The target was a bacterial acyl carrier protein, with this sequence: MKQKFIERFRESLQLEDRDIHMDDEFREYEEWDSLAYLSLIAMLDEDYDLRLEEAEFRELRTVGQVYGAATGA

The starting nanobody, numbered sequentially rather than by an antibody scheme, was: QVQLQESGGGLVQAGGSLRLSCAASGISISSAYLAWYRQTPGKQRERIAIIYKDGSTSYVDSVKGRFTISRDDAKNTMYLQMNSLIPEDTAVYYCNLMRISPGGVSHFWGRGTQVTVSS

Folding the sequences together gives this model.
Amino acid sequence: MKQKFIERFRESLQLEDRDIHMDDEFREYEEWDSLAYLSLIAMLDEDYDLRLEEAEFRELRTVGQVYGAATGA
Amino acid sequence: QVQLQESGGGLVQAGGSLRLSCAASGISISSAYLAWYRQTPGKQRERIAIIYKDGSTSYVDSVKGRFTISRDDAKNTMYLQMNSLIPEDTAVYYCNLMRISPGGVSHFWGRGTQVTVSS
């Protein structure tokens, strides 16, 4: 479950050569841009059946928080 | 202290129906994401239904058309109506309350209720 999530997260943000850790603050990634959150919101809906409003997505700071919202972990 | 308490589980014949309830205390459900999860032995817990604050819902394909999630904010309770049950629905069912706030994400879980569907 965690390994698959990290793969989907990496693919959604096109981070193929970055190590991803659960305590990373993903908006601090150099690769982060104005379209990245749309990709993550779409991934959560498509792969995890979770529709987050943009305002609530803004409250998620770490990869682990997105993972917890997506899976209930 | 936050507590979620499931009820309504049990043994039922295939084709039958059950209604699960989840009563919350110590937290209001009115501004939260509410969901039902289920777990079979040896597998990870999966979310099968979610109900949003605006009343809209989402379901995994395996339960669409058979299960209905609902909420009653006045009773601080959510429900799962389970119709046309099949043996594959046998699992422990958990209610979940997820709250997103400036401090992050909080999950609250019930202890689970067993649903067993016999052929």

All structures were computed, and every statement about binding rests on those predictions rather than on measurement.

## Trial 1: positions 28 and 107

With Ser28Thr/His107Asn, the nanobody was expected to be about as strong a binder as the starting design, which remained the template. Position 28, in CDR1, made no consistent contact with either side chain. In CDR3, asparagine reproduced the histidine's hydrogen bond to the backbone of target Gly68 and its packing against target Gly72. New contacts elsewhere, including a salt bridge from binder Lys53 to target Glu56, brought no net advantage.

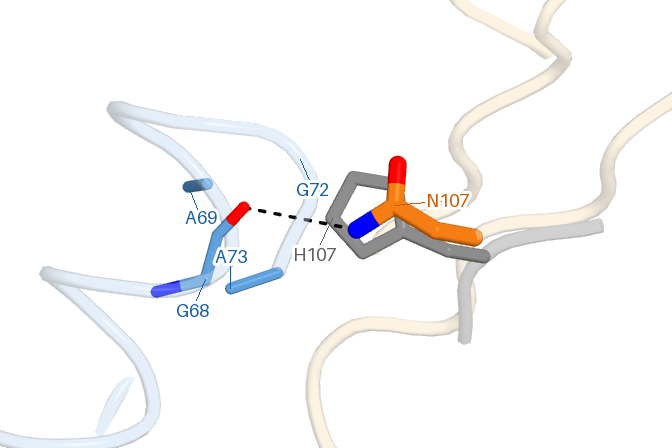
His107Asn beside target Gly68, Ala69, Gly72 and Ala73, with the old side chain in gray, the new one in orange and target residues in blue. Throughout, dashed lines are the polar contacts of just the one model drawn; a bond that most other predictions lack is treated as absent in the text.

## Trial 2: positions 98 and 107

Met98Phe/His107Phe was expected to be a weaker binder. In the template, these CDR3 residues met one target helix, Met98 at Ala69 and His107 at Gly68 and Gly72. The variant could not be placed reliably on the target. Phenylalanine has no side-chain hydrogen-bond donor and is more rigid than methionine, so either substitution may have disturbed the fit.

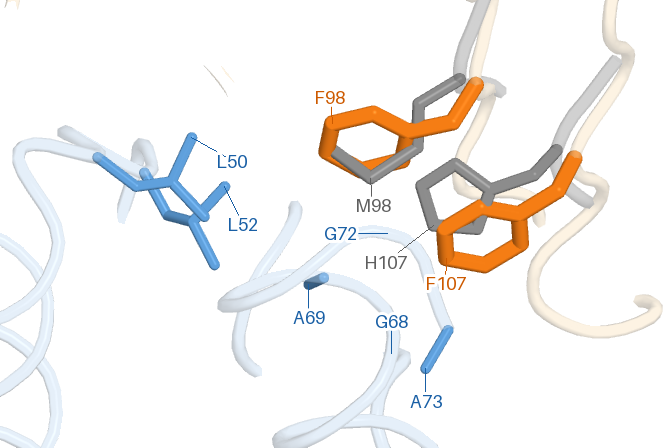
Met98Phe and His107Phe with target Leu50, Leu52, Gly68, Ala69 and Gly72.

## Trial 3: positions 57 and 101

A weaker binder was also expected from Thr57Ile/Ser101Trp. Thr57 in CDR2 had only grazed target Arg51, as Ser101 in CDR3 had grazed target Glu59. The variant's binding mode was uncertain, but larger hydrophobic side chains may have been poorly suited to these charged margins.

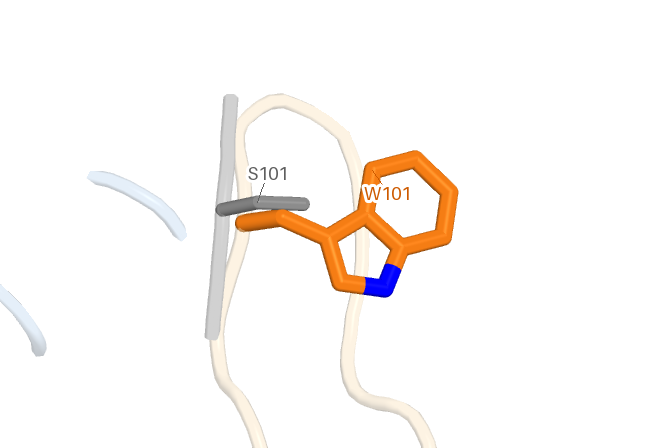
Ser101Trp, with no target residue near enough to be drawn.

## Trial 4: position 107

His107Asn alone was expected to be neither a stronger nor a weaker binder, and the template was kept. Asparagine again preserved the contacts with target Gly68 and Gly72, consistent with its amide standing in for histidine as a hydrogen-bond donor. Framework Trp109 of the binder added a hydrogen bond to the target Gly72 backbone, without evident benefit.

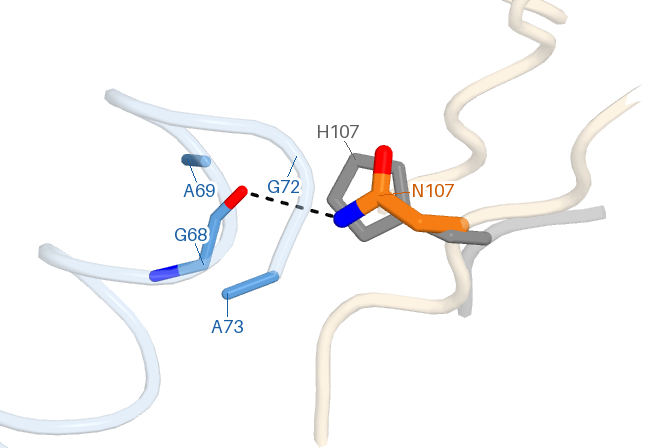
His107Asn with target Gly68, Ala69, Gly72 and Ala73.

## Trial 5: positions 57 and 105

Thr57Tyr/Val105Thr gave a variant expected to be a much weaker binder, and no dependable complex emerged. Binder Thr57 had lain at the edge of target Arg51, and Val105 in CDR3 had lightly touched target Leu60 and Gln65. Added bulk at 57, as in trial 3, or added polarity beside the leucine could have been responsible.

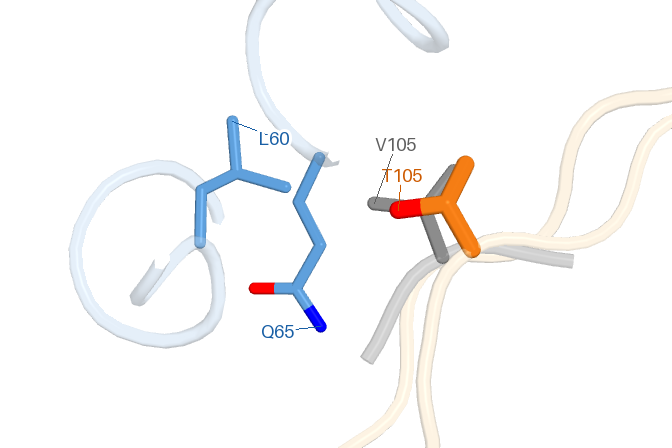
Val105Thr near target Leu60 and Gln65.

## Trial 6: position 56

The single substitution Ser56Trp was expected to produce a weaker binder. This CDR2 serine had made marginal contact with target Arg51. Although tryptophan can stack against arginine, the variant had no well-defined placement, suggesting that the site did not accommodate so large a ring.

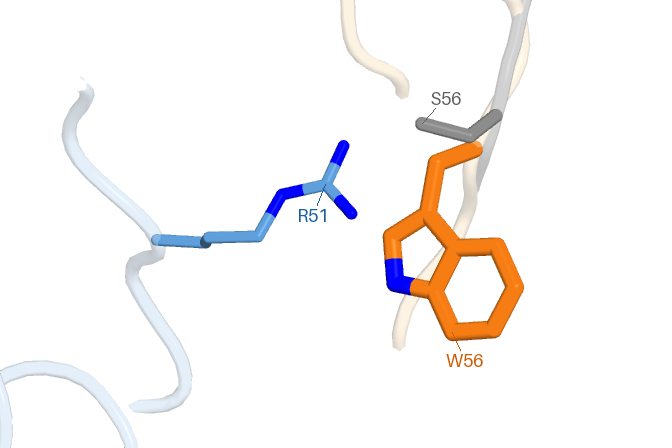
Ser56Trp next to target Arg51.

## Trial 7: positions 102 and 103

Pro102Ser/Gly103Asp was expected to be a stronger binder and became the template. In CDR3, Pro102 had only brushed target Glu59, whereas Ser102 hydrogen-bonded to it through its own backbone, plausibly because replacing proline freed an amide NH. Asp103 lost the glycine's faint contact with target Gln65, and binder Lys53 gained a salt bridge to target Glu56. The two substitutions were not tested separately.

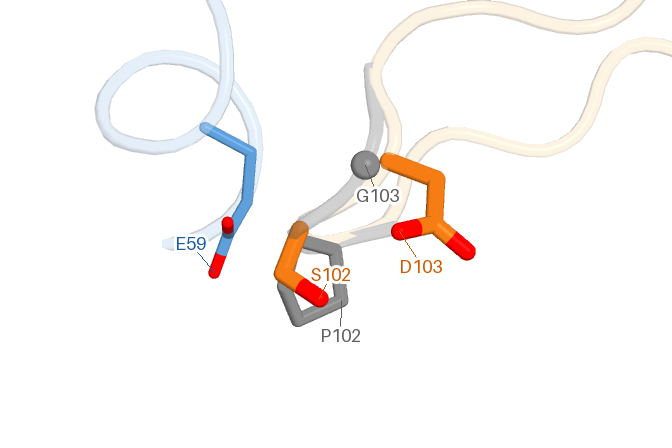
Pro102Ser and Gly103Asp with target Glu59.

## Trial 8: positions 53 and 104

Lys53Met/Gly104Asn was expected to be a weaker binder than the new template. Uncharged methionine in CDR2 gave up the salt bridge to target Glu56, while Asn104 in CDR3 remained peripheral, near target Glu59 and Gln65. Binder Tyr37 and Ile100 also lost packing against target Gly72 and Glu56, respectively. New bonds from binder Asp103 to target Arg61 and Gln65 did not compensate, possibly because the charge pair at Glu56 mattered more.

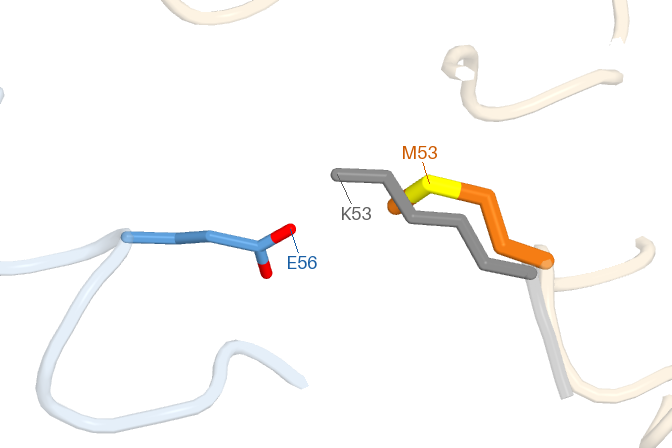
Lys53Met beside target Glu56.

## Trial 9: positions 50 and 52

A much weaker binder was expected from Ile50Thr/Tyr52Lys, both in CDR2. Binder Ile50 had skimmed the target loop at Asp49 and Leu50, while Tyr52 lay against target Arg51 and hydrogen-bonded to its backbone. The variant's position was unresolved. Lysine may have been repelled by the arginine, and threonine may have been too short to reach the loop.

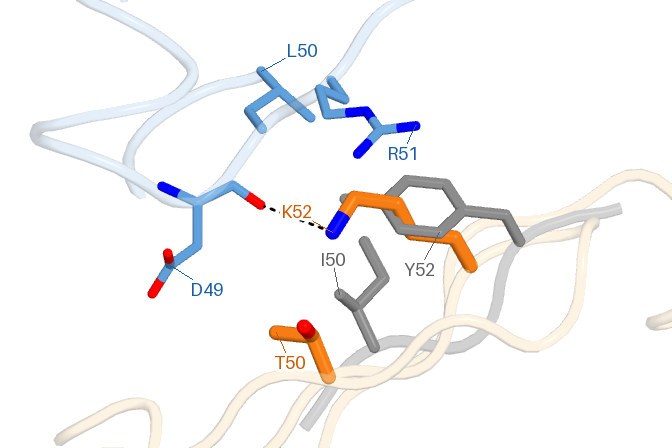
Ile50Thr and Tyr52Lys with target Asp49, Leu50 and Arg51.

## Trial 10: position 101

Ser101Pro was expected to make the nanobody a weaker binder. Proline touched target Glu59 as lightly as serine had, but neighbouring binder Ser102 lost its backbone hydrogen bond to that glutamate. The rigid ring probably restricted the conformation of CDR3.

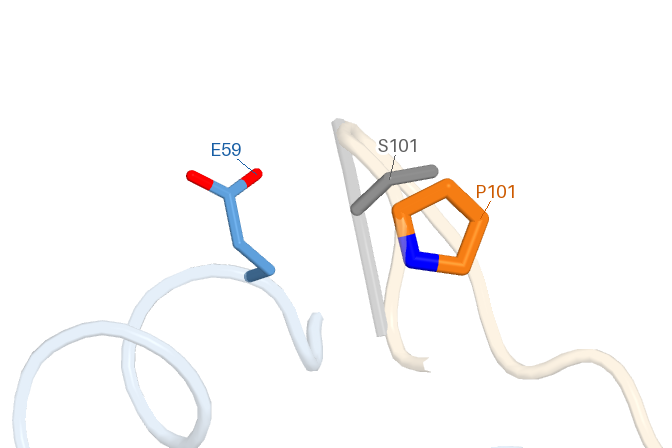
Ser101Pro near target Glu59.

## Trial 11: positions 50 and 53

With Ile50Trp/Lys53His, the design was expected to be a much weaker binder. No reliable arrangement was found for the complex. Tryptophan may have crowded target Asp49 and Leu50, which isoleucine had only just reached, and the shorter, mostly neutral histidine was unlikely to sustain the lysine's salt bridge to target Glu56.

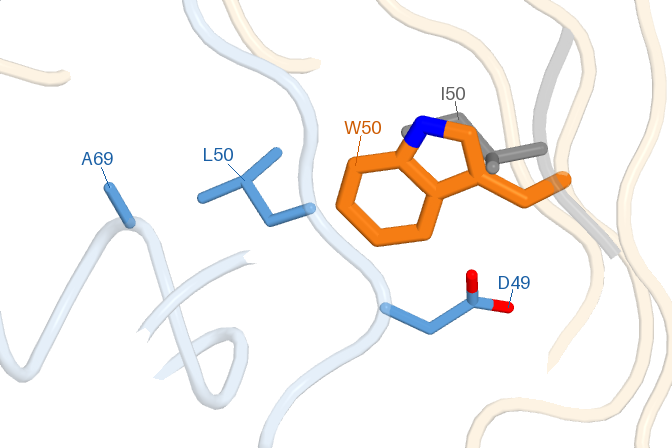
Ile50Trp with target Asp49, Leu50 and Ala69.

## Trial 12: positions 50 and 52

Ile50Met/Tyr52Asn yielded a design expected to be a stronger binder, and it replaced the template. The longer, flexible methionine packed against target Leu50. Asn52 kept the tyrosine's contacts with target Arg51 and added a hydrogen bond to the target Asp49 backbone, suggesting that a compact amide suited this loop.

Binder Tyr33 in CDR1 gained contacts with target Leu50 and the Arg51 backbone, and framework Tyr37 exchanged packing at target Gly72 for a hydrogen bond to the Thr71 backbone. The pair prevailed despite the loss of hydrogen bonds from binder Arg47 to target Ala69 and from binder Ser102 to target Glu59.

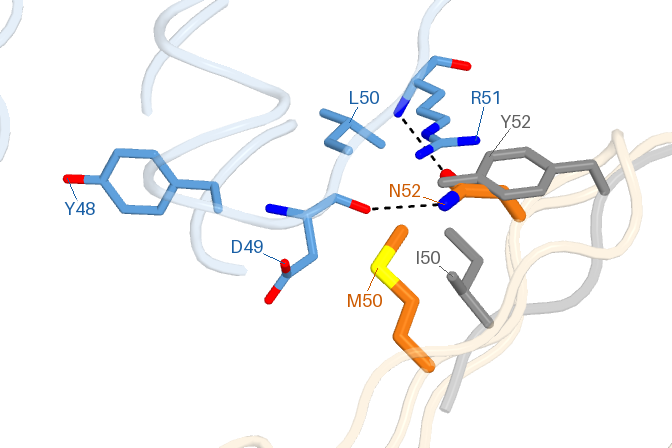
Ile50Met and Tyr52Asn with target Tyr48, Asp49, Leu50 and Arg51.

## Trial 13: position 58

Ser58Arg was expected to be a weaker binder. The CDR2 serine had rested against target Asp49. Arginine kept that contact and formed salt bridges to target Asp45 and Asp49, but approached the like charge of target Arg51. Binder Arg47 lost its own salt bridge to Asp49, and binder Tyr37 and Ile100 lost contacts with target Thr71 and Leu52, respectively. Repulsion and competition for the aspartate may have outweighed the new charge pairs.

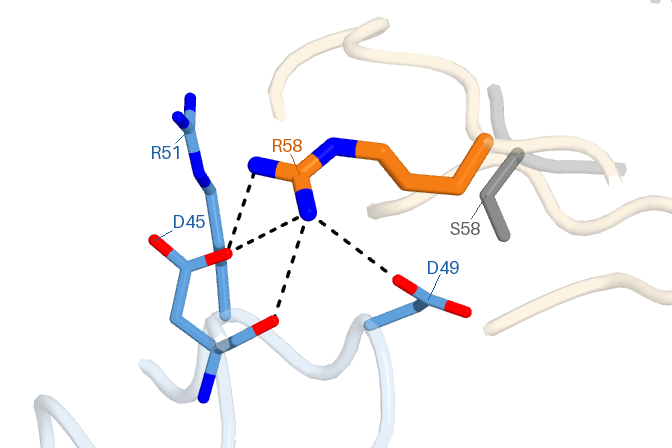
Ser58Arg among target Asp45, Asp49 and Arg51.

## Trial 14: position 107

On the current template, His107Asn was expected to give a stronger binder and was carried forward. Its interactions with target Gly68 and Gly72 matched those of histidine, and binder Arg47 lost a hydrogen bond to the target Ala70 backbone, so the contacts did not explain the gain. Since the same substitution was neutral in trial 4, its value may have depended on the intervening changes.

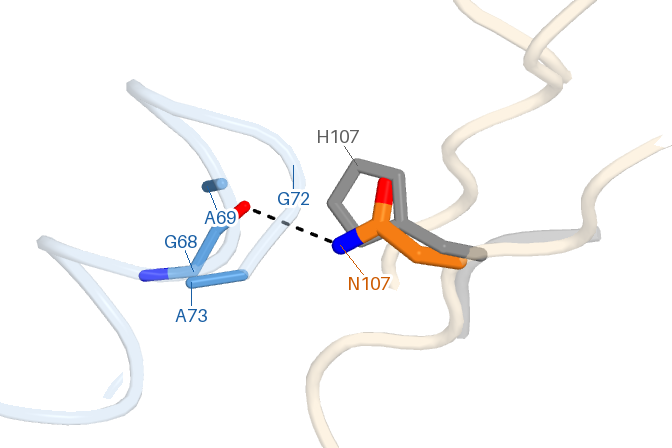
His107Asn alongside target Gly68, Ala69, Gly72 and Ala73.

## Trial 15: positions 33 and 104

Tyr33Phe/Gly104Leu was expected to be a much weaker binder, and its placement was uncertain. Binder Tyr33 had packed against target Leu50, Leu52 and Glu56 and hydrogen-bonded to Glu56 and the Arg51 backbone. Removing its hydroxyl was a plausible cause. However, Gly104, which had grazed target Gln65, was also replaced in the weaker variant of trial 8, so CDR3 may have needed its flexibility.

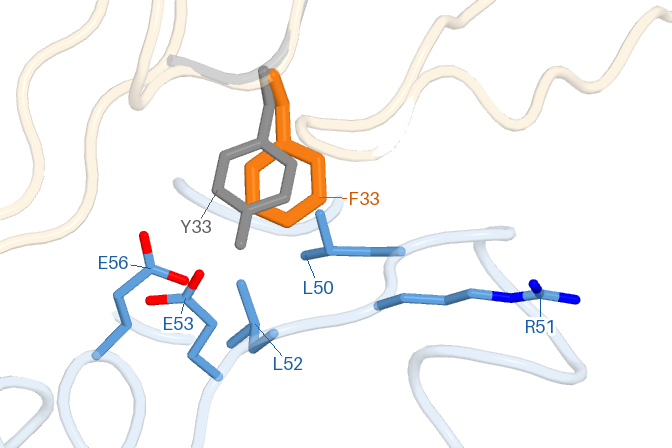
Tyr33Phe, laid onto the earlier design's pose, with target Leu50, Arg51, Leu52 and Glu56.

## Trial 16: positions 34 and 50

A stronger binder was expected from Leu34Pro/Met50His, which became the template. Position 34 in CDR1 had no stable target contact before or after, so any effect of proline was presumably indirect. His50 traded the methionine's packing at target Leu50 for packing against target Asp49 and a hydrogen bond to its backbone, which a polar ring is well suited to make.

Binder Tyr37 and Lys53 gained packing against target Thr71 and Glu56, respectively, and binder Arg47 regained its bond to the target Ala70 backbone. Salt bridges from Arg47 to target Asp49 and from Lys53 to target Glu53 were lost. Neither substitution could be credited alone.

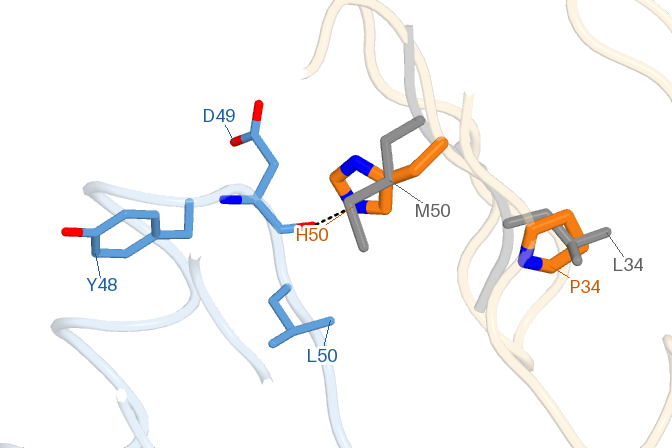
Leu34Pro and Met50His with target Tyr48, Asp49 and Leu50.

## Final design

The best design carried Leu34Pro/Ile50His/Tyr52Asn/Pro102Ser/Gly103Asp/His107Asn relative to the start. Its interface was modelled with confidence, and it was expected to be a much stronger binder than the starting nanobody.

Its sequence was: QVQLQESGGGLVQAGGSLRLSCAASGISISSAYPAWYRQTPGKQRERIAHINKDGSTSYVDSVKGRFTISRDDAKNTMYLQMNSLIPEDTAVYYCNLMRISSDGVSNFWGRGTQVTVSS

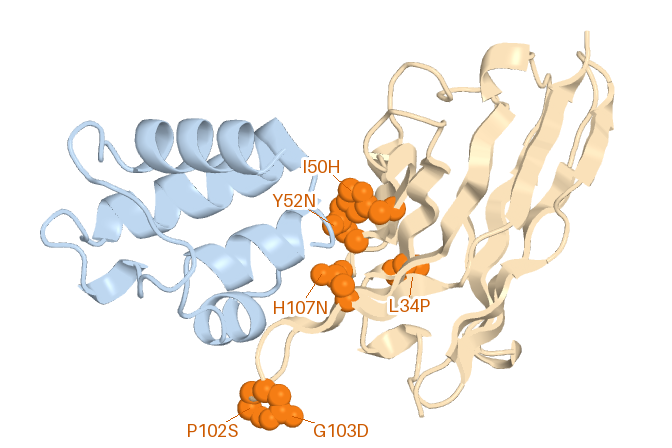
The final complex, with the target in pale blue, the binder in pale orange and side chains that differ from the start as orange spheres.

## What the predictions favored

Along the target loop from Asp49 to Arg51, the predictions favored compact polar binder residues: His50 and Asn52 bonding to the backbone, and Ser56 and Ser58 to Arg51 and Asp49. Target Glu56 was best served by a tyrosine at binder position 33 and a lysine at 53.

In CDR3, hydrophobic Met98, Ile100 and Val105 covered the surface around target Leu50, Leu52, Leu60 and Ala69. The target stretch from Gly68 to Gly72 suited hydrogen-bond donors to its backbone, supplied by binder Asn107 and framework Tyr37 and Arg47, with Trp109 packing against Gly72.

The predictions disfavored tryptophan at binder position 56, arginine at 58 and proline at 101. Evidence from paired substitutions also argued against lysine near target Arg51, bulky hydrophobic additions at the margins, and replacing binder Tyr33, Lys53 or Gly104.